The target is an RNA-binding S4 domain-containing protein from Bacillota.

Target sequence: MRIDKFLKDSRLVKRRTIAKQLCDAKKIAVNDKKVKAGAEVKLADIITIEYAKMVLKVEIVSLKIELSKALASTCYEEVARVIKEDKTYDA

Starting nanobody, numbered sequentially along the chain: QVQLVESGGGLVQPGGSLRLSCAASRSTFKNMTWGWYRQAPGKERESVASHYSTGRIVYADSVKGRFTISRDNAKNTVYLQMNSLKPEDTAVYYCTTYDFVTEVRSWGQGTQVTVSS

Structure prediction before any mutation:
């Protein structure tokens, strides 16, 4: 399955065009390698997604994605989350 | 890299039970997600059960109620208890870990489970 389709169908990203934009901006990695929107993903792959205020790592646990809003997220599990902080120098 | 050693596979009659074990070479369960995957001949690998570092446990629908994943921190070992086995459960079973601190995934060599009528 293409990474851009996976990101959209899992609802990790709202639209496929946004998934492509994130890939082009080098904000999407599969197993710690930056990928283009057409890259293939497989079960157990770790996807790293750099959002504006956080970085999310998820494991793919199913490629048979429930397309309902309530169940789409069952195809992955969160394995790490890092909140991006503004650089602030304390005295 | 964590070395994983699987054991407990074998031949069993339908309705029987087996317990798979996966021993890890290093003790860092706090940072690891564990998984059991299986691959039958001519089929794609599929997830069976996962034990996430948060304590969350997830099963494939096909094994819910029959399989139980557990861990023994003192032995650095994860288990898969397989009850009510069916011919459809015949596969090579792989243990896997993901260490989210080192960002390294490790796989075992696999153990064969055969359920034959």
């Amino acid at each position: 399955m293409r990474i851009d389709k996976f990101l959209k169908d899992s609802r990790l990203v709202k639209r496929r065009t946004i998934a492509k934009q994130l890939c082009d901006a080098k904000k999407i990695a599969v197993n710690d390698k930056k990928v283009k929107a057409g890259a293939e993903v497989k079960l157990a792959d770790i996807i790293t997604i750099e959002y504006a205020k956080m970085v999310l790592k998820v494991e793919i646990v199913s490629l048979k994605i429930e397309l309902s809003k309530a169940l789409a997220s069952t195809c992955y599990e969160e394995v790490a989350r890092v909140i991006k902080e503004d650089k602030t120098y304390d005295a | 890299q964590v070395q994983l050693v699987e054991s407990g596979g074998g031949l069993v009659q339908p309705g029987g039970s087996l317990r798979l074990s996966c021993a890890a070479s290093r003790s860092t369960f706090k940072n690891m997600t564990w998984g059991w995957y299986r691959q039958a001949p001519g089929k794609e690998r599929e997830s069976v059960a996962s034990h996430y570092s948060t304590g969350r446990i997830v099963y494939a629908d096909s094994v819910k109620g029959r399989f139980t994943i557990s861990r023994d921190n003192a032995k650095n070992t994860v288990y898969l208890q397989m009850n009510s086995l069916k011919p459809e459960d015949t596969a090579v079973y792989y243990c896997t870990t993901y260490d989210f601190v080192t960002e390294v995934r490790s796989w075992g060599q696999g153990t064969q489970v055969t359920v034959s009528s």

All structures and binding effects here are computed by a model rather than measured.

Q: What effect does K30I have on the binder's affinity for the target?

A: Predicted affinity decreases. The binder's Lys30, in CDR1, has no steady contact with the target, yet with isoleucine there the model cannot place the binder with confidence. No lost contact explains this, and the starting design remains the incumbent.

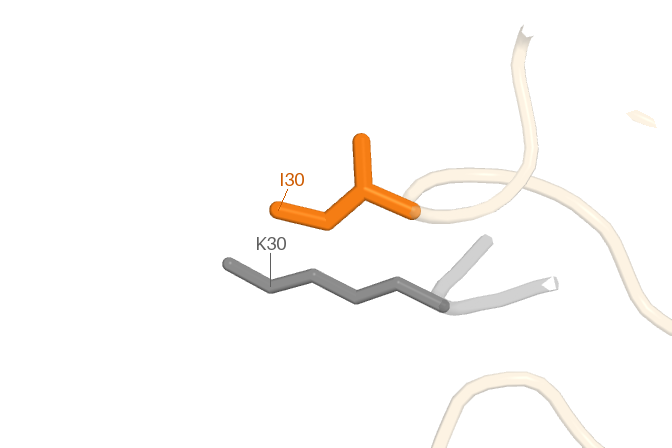
K30I has no target residue near enough to draw; in the close-ups, old side chains are gray, new ones orange and target residues blue. Throughout, dashed lines are the polar contacts of just the one model drawn; the text counts only contacts that most of the models share.

Q: With Y52R, does the binder become less sticky toward the target?

A: Yes, it is predicted to be less sticky. Tyr52 in CDR2 packs against the target's Glu77, while the arginine variant has no reliable pose. A positive charge might seem a natural partner for glutamate, but it apparently cannot stand in for the phenol ring. Tyrosine stays.

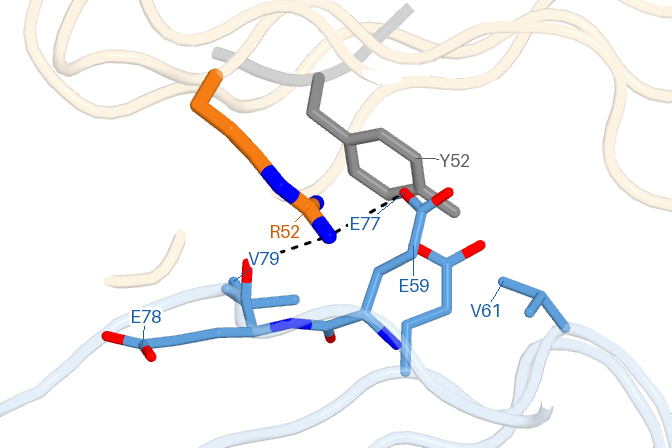
Y52R is shown with the target's Glu59, Val61, Glu77, Glu78 and Val79.

Q: Compared with the incumbent, does T54V improve binding?

A: No, modelled binding declines. Thr54 in CDR2 makes no lasting contact with the target, and valine leaves the binder's placement uncertain. The two side chains are similar in shape, so the missing hydroxyl may matter to the loop, though the contacts do not show how. The replacement is dropped.

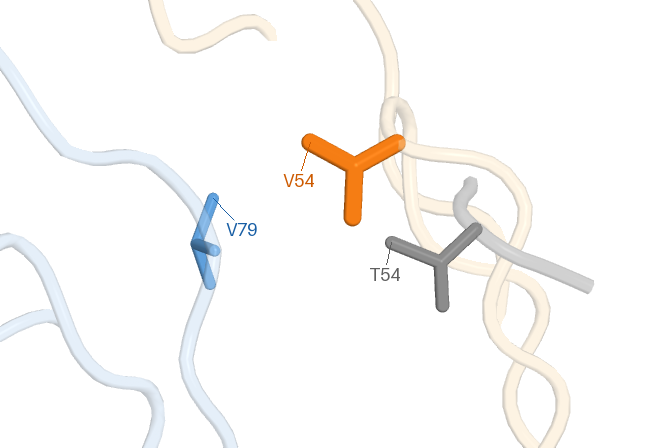
T54V is shown beside the target's Val79.

Q: Is F100M harmful or helpful?

A: Helpful, according to the prediction. In CDR3, Phe100 rests on the target's Ala80, whereas Met100 lies against Lys57 and Val79. A flexible, unbranched side chain probably fits these strand residues better than a rigid ring does.

Elsewhere, the binder's Ser47 gains packing on the target's Val61, and its Tyr52 gains a hydrogen bond to Glu59. The binder's Tyr98 and Glu103 stop packing on Val79 and Lys57, respectively. This variant becomes the incumbent.

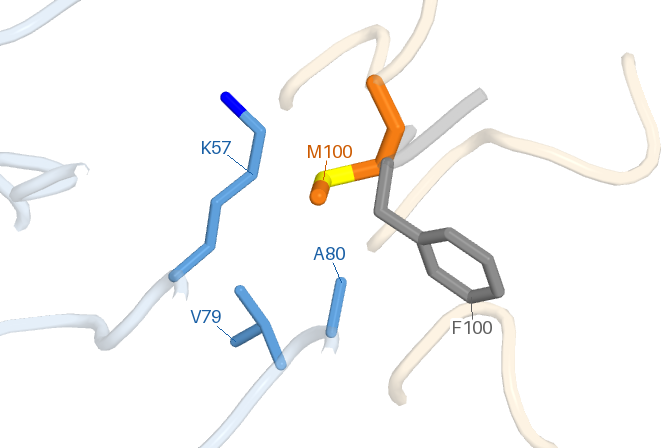
F100M is shown with the target's Lys57, Val79 and Ala80.

Q: How does Y98N affect affinity?

A: Computed affinity falls sharply. Tyr98 in CDR3 packs on the target's Ile46, and with asparagine no convincing complex emerges. A short polar amide is presumably a poor cover for that hydrophobic strand residue. The incumbent keeps Tyr98.

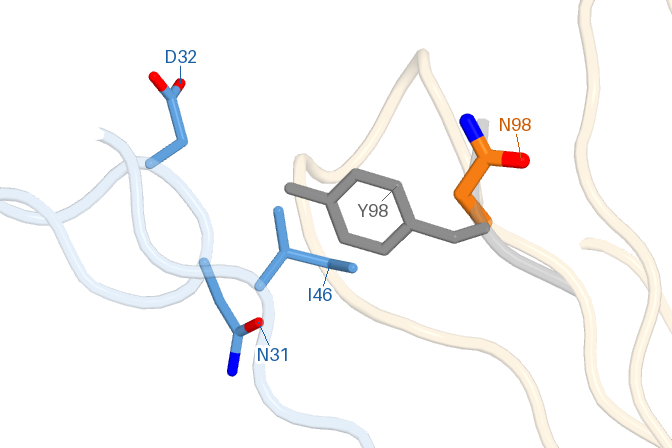
Y98N is laid onto the earlier design's pose, near the target's Asn31, Asp32 and Ile46.

Q: Does E103G make the binder less sticky?

A: No, the model expects it to be stickier. Glu103 in CDR3 forms a salt bridge with the target's Lys57, but it also presses against Asp32, another negative charge. Glycine gives up the bridge and only grazes the target's loop at Asn31 and Asp32. Relief from repulsion or crowding seems to outweigh the loss.

The binder's framework residues Tyr37 and Arg45 now pack on the target's Leu43, and its Tyr98 packs on Asn31. Gly103 joins Met100 in the new incumbent.

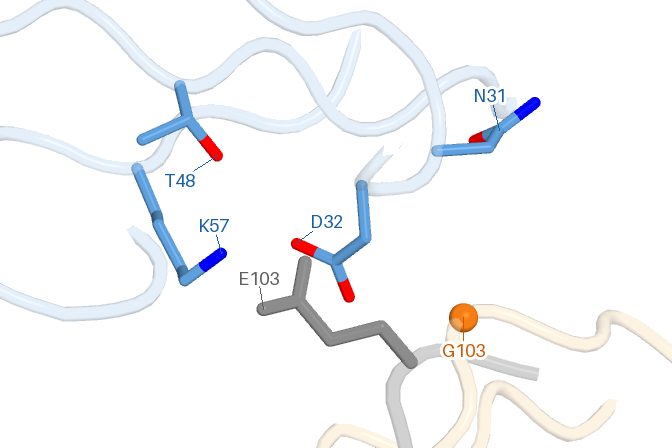
E103G is shown with the target's Asn31, Asp32, Thr48 and Lys57.

Q: Does the Y52T version bind better than the incumbent?

A: No, predicted binding is much poorer. The binder's Tyr52 now hydrogen-bonds to the target's Glu59 and packs across Glu59, Glu77 and Val79. With threonine, the model settles on no dependable pose. Threonine has a hydroxyl too, but probably holds it too near the backbone to do the same job, so it is not kept.

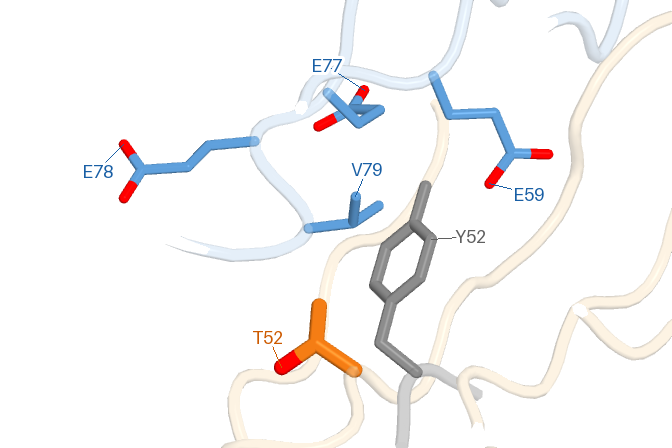
Y52T is shown with the target's Glu59, Glu77, Glu78 and Val79.

Q: Does G103Y harm or help?

A: It harms, by the model's estimate. Where the binder's Gly103 just brushes the target's Asn31 and Asp32, tyrosine packs on Asp32. The added contact brings no benefit, which suggests that bulk beside this loop is unwelcome even without a negative charge. Glycine is retained.

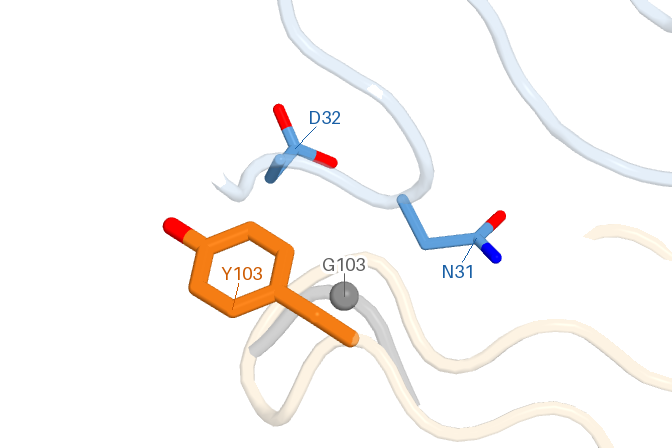
G103Y is shown next to the target's Asn31 and Asp32.

Q: What does T54F do to affinity?

A: Affinity is predicted to decrease. In the incumbent, Thr54 makes only glancing contact with the target's Val79, and phenylalanine packs against it. That hydrophobic pairing looks favorable, so the contacts do not account for the result. Since valine also lost ground, this CDR2 position may prefer a small polar residue. Thr54 stays.

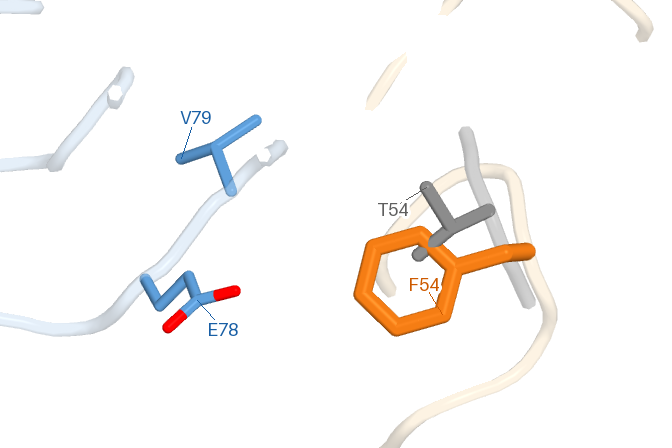
T54F is shown with the target's Glu78 and Val79.

Q: Is the Y52G variant less sticky than the incumbent?

A: Yes, far less sticky in the prediction. Glycine removes both the hydroxyl that bonds to the target's Glu59 and the ring that covers Glu77 and Val79, and the binder has no trustworthy placement. Unlike position 103, this CDR2 site apparently needs its side chain. The incumbent stands.

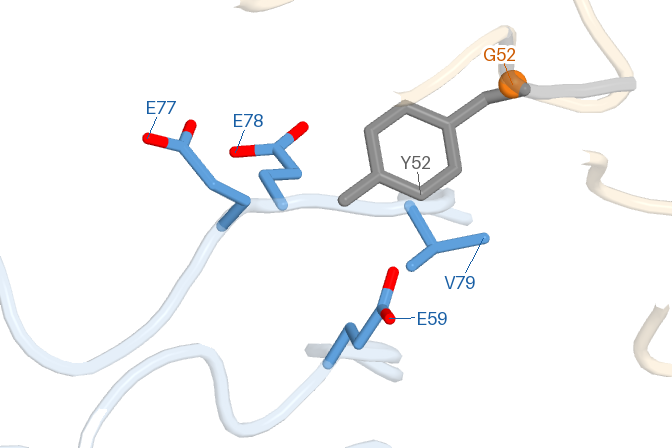
Y52G is overlaid on the earlier design's pose, with the target's Glu59, Glu77, Glu78 and Val79.

Q: Set against the incumbent, does Y52W improve binding?

A: No, computed binding declines steeply. Tryptophan offers an aromatic surface and a hydrogen-bond donor, as the binder's Tyr52 does, yet it yields no well-defined complex. Its larger ring and differently placed donor probably cannot reproduce tyrosine's fit against the target's Glu59, Glu77 and Val79. It is set aside.

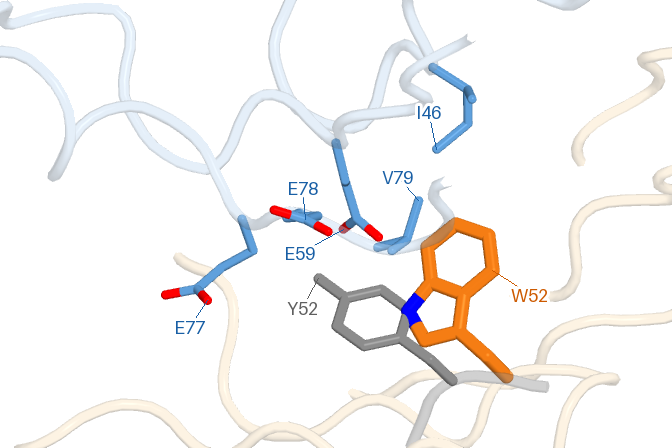
Y52W is shown with the target's Ile46, Glu59, Glu77, Glu78 and Val79.

Q: Is G103L harmful or helpful?

A: Very harmful, the model predicts. The binder's Gly103 sits lightly by the target's Asn31 and Asp32, and leucine there leaves the pose unresolved. Glutamate, tyrosine and leucine all trail glycine despite their different chemistry. The likely common factor is a need for space, or for glycine's backbone freedom, so Gly103 stays.

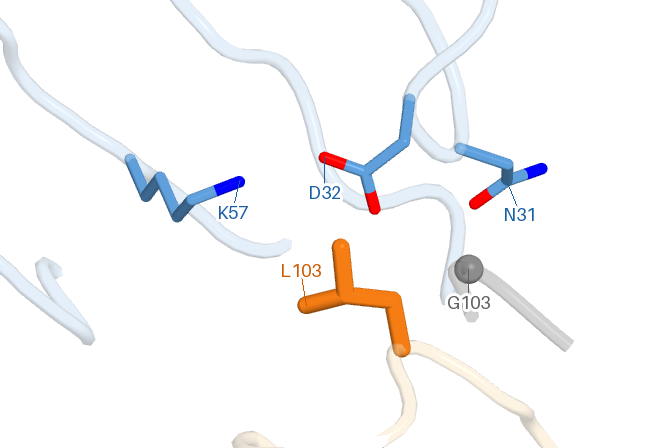
G103L is shown with the target's Asn31, Asp32 and Lys57.

Q: What effect does T33M have on affinity?

A: There is no discernible effect on predicted affinity. Thr33 in CDR1 hardly reaches the target's Val79, while the longer methionine packs on both Ile46 and Val79. This hydrophobic patch seems to accept the extra side chain without rewarding it, for reasons the contacts leave unclear. The incumbent keeps threonine.

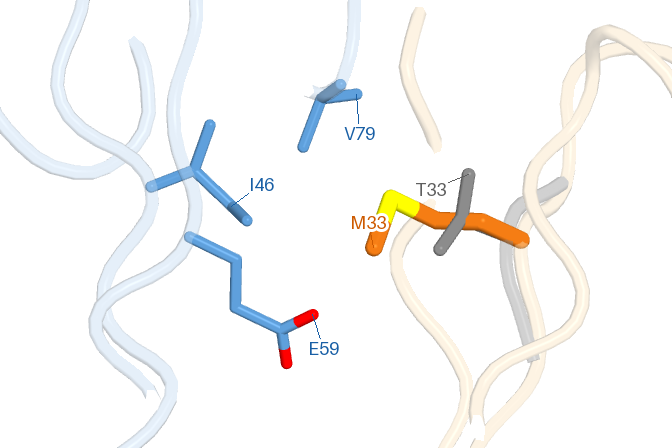
T33M is shown with the target's Ile46, Glu59 and Val79.

Q: With M100Y, does the binder lose stickiness?

A: Yes, it is expected to be much less sticky. The binder's Met100 packs on the target's Lys57 and Val79, while tyrosine contacts Val79 and Ala80, recalling the original phenylalanine. The binder's Tyr98 regains Val79 but loses its packing on Asn31 and a hydrogen bond to Asp32, and its Arg45 comes away from Leu43. A ring at position 100 appears to shift CDR3 into a poorer arrangement. Methionine stays.

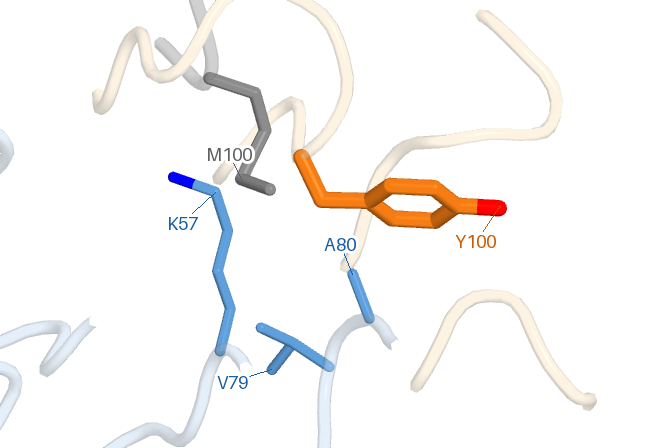
M100Y is shown with the target's Lys57, Val79 and Ala80.

Q: Made in the present incumbent, does Y98N improve binding?

A: No, modelled binding again drops heavily. The binder's Tyr98 now packs on the target's Asn31 and Ile46 and hydrogen-bonds to Asp32, and the asparagine variant once more lacks a credible pose. Asparagine can form hydrogen bonds, but is probably too short to link the target's strand and loop. Tyrosine is kept.

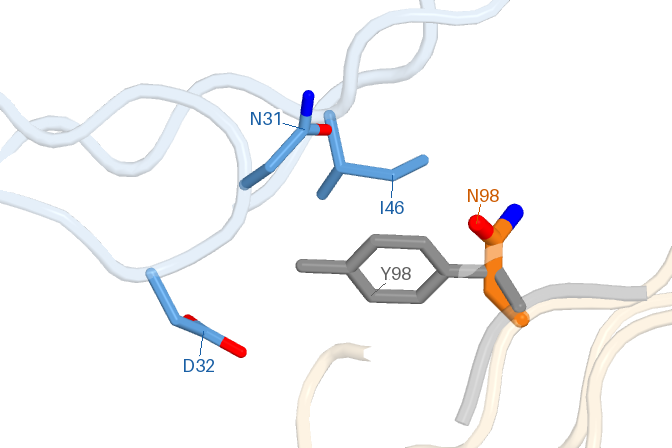
Y98N is superimposed on the earlier design's pose, beside the target's Asn31, Asp32 and Ile46.

Q: Does Y52V harm or help?

A: It does considerable harm in the prediction. With valine in place of the binder's Tyr52, the model cannot confidently position the nanobody. Valine is hydrophobic, but it has no donor for the target's Glu59 and presumably too little reach to span Glu77 and Val79. The incumbent is unchanged.

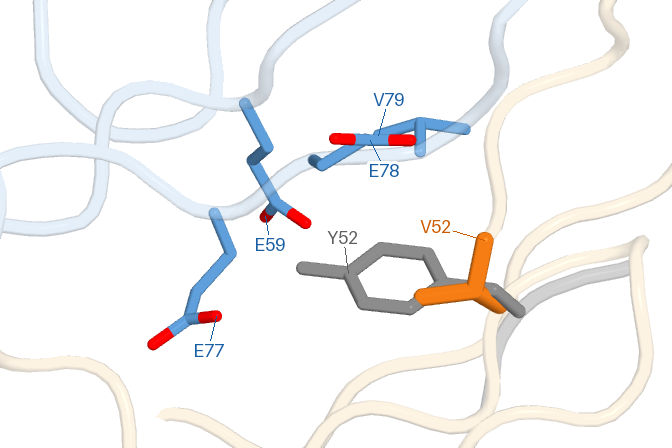
Y52V is laid onto the earlier design's pose, with the target's Glu59, Glu77, Glu78 and Val79.

Q: How does Y52F affect affinity?

A: Predicted affinity decreases greatly. Phenylalanine still packs on the target's Glu59, Glu77 and Val79, but it cannot make tyrosine's hydrogen bond to Glu59. The binder's Tyr37 and Arg45 also lose their packing on Leu43. Because only a hydroxyl is removed, this is the clearest sign that the hydrogen bond helps seat the binder. Tyr52 remains.

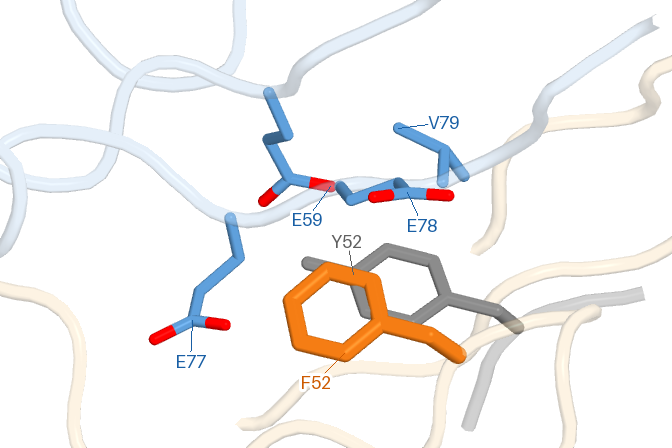
Y52F is shown with the target's Glu59, Glu77, Glu78 and Val79.

Q: Does M100R make the binder less sticky?

A: Yes, far less sticky by the computed result. The binder's Met100 lies on the target's Lys57 and Val79, and arginine gives no reliable complex. Arginine is also long and flexible, but would bring a positive charge next to a lysine and a hydrophobic valine. Together with the aromatic variants, this suggests the site wants a side chain both flexible and nonpolar. Met100 is retained.

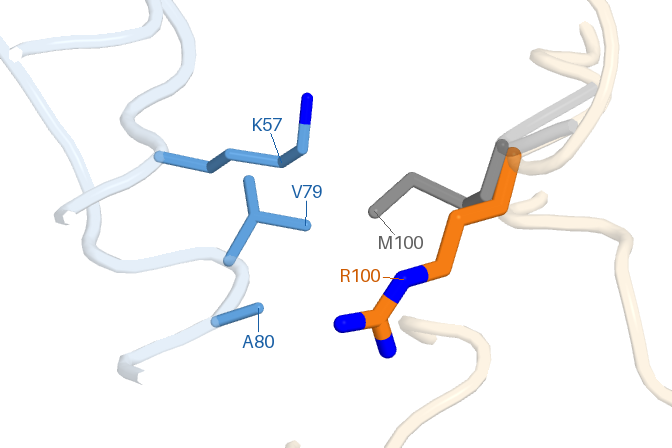
M100R is overlaid on the earlier design's pose, near the target's Lys57, Val79 and Ala80.

Q: Compared with the incumbent, does S50Q improve binding?

A: Yes, predicted binding improves. At this CDR2 position, serine and glutamine alike only skim the target's Glu59. The new contact appears elsewhere, as the binder's Tyr37 gains a hydrogen bond to the backbone of the target's Ile60. Glutamine may act indirectly by adjusting how its neighbors sit. The variant becomes the incumbent.

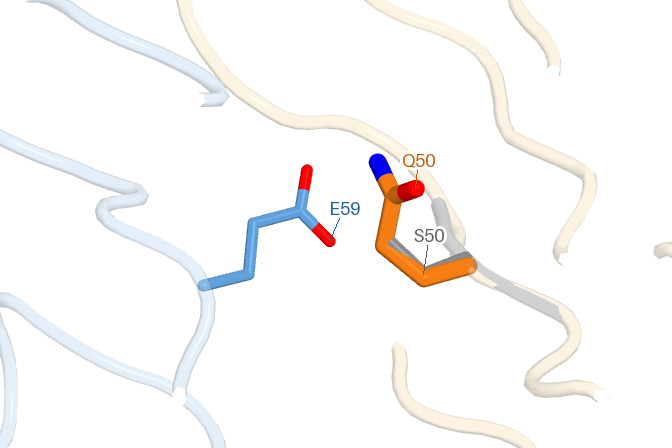
S50Q is shown beside the target's Glu59.

Q: Which design is best overall?

A: The one carrying F100M, E103G and S50Q. It is predicted to bind far better than the starting design, with moderate confidence in the modelled interface.

Final sequence: QVQLVESGGGLVQPGGSLRLSCAASRSTFKNMTWGWYRQAPGKERESVAQHYSTGRIVYADSVKGRFTISRDNAKNTVYLQMNSLKPEDTAVYYCTTYDMVTGVRSWGQGTQVTVSS

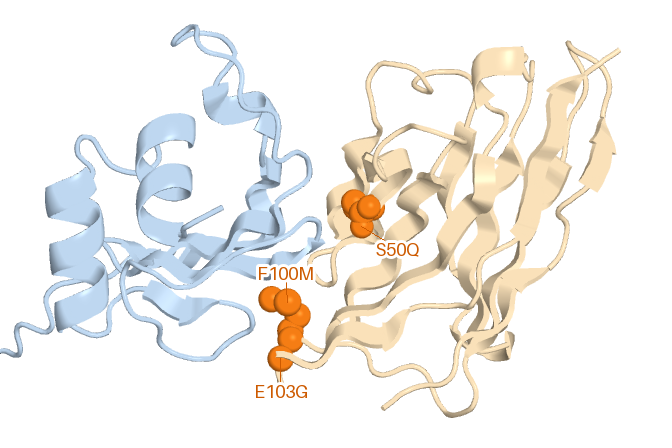
The whole final complex is shown with the target in pale blue, the binder in pale orange and the side chains that differ from the start as orange spheres.

Q: What does this target want from a binder?

A: The predictions favor tyrosines that both pack and hydrogen-bond. The binder's Tyr52 covers the target's Glu77 and Val79 while bonding to Glu59, and its Tyr98 covers Ile46 and Asn31 while bonding to Asp32. They also favor flexible, nonpolar methionine at binder position 100, against the target's Lys57 and Val79, with glycine at 103 and glutamine at 50.

Other modelled contacts are never tested by replacement. The binder's Arg56 and Arg105 form salt bridges with the target's Glu77 and Glu59, and its Val58 packs on Glu77. Its framework residues Tyr37, Arg45, Ser47 and Trp107 together cover the target's Leu43, Ala44 and Val61, with Tyr37 also bonding to Glu59 and the Ile60 backbone.

The predictions argue against replacing the binder's Tyr52, even with phenylalanine, or shortening Tyr98 to asparagine. They also disfavor rings or positive charge at 100, acidic or bulky side chains at 103, and the hydrophobic replacements tried at 30 and 54. Added packing at 33, 54 and 103 brings no predicted gain, so contact alone is a poor guide to what this target favors.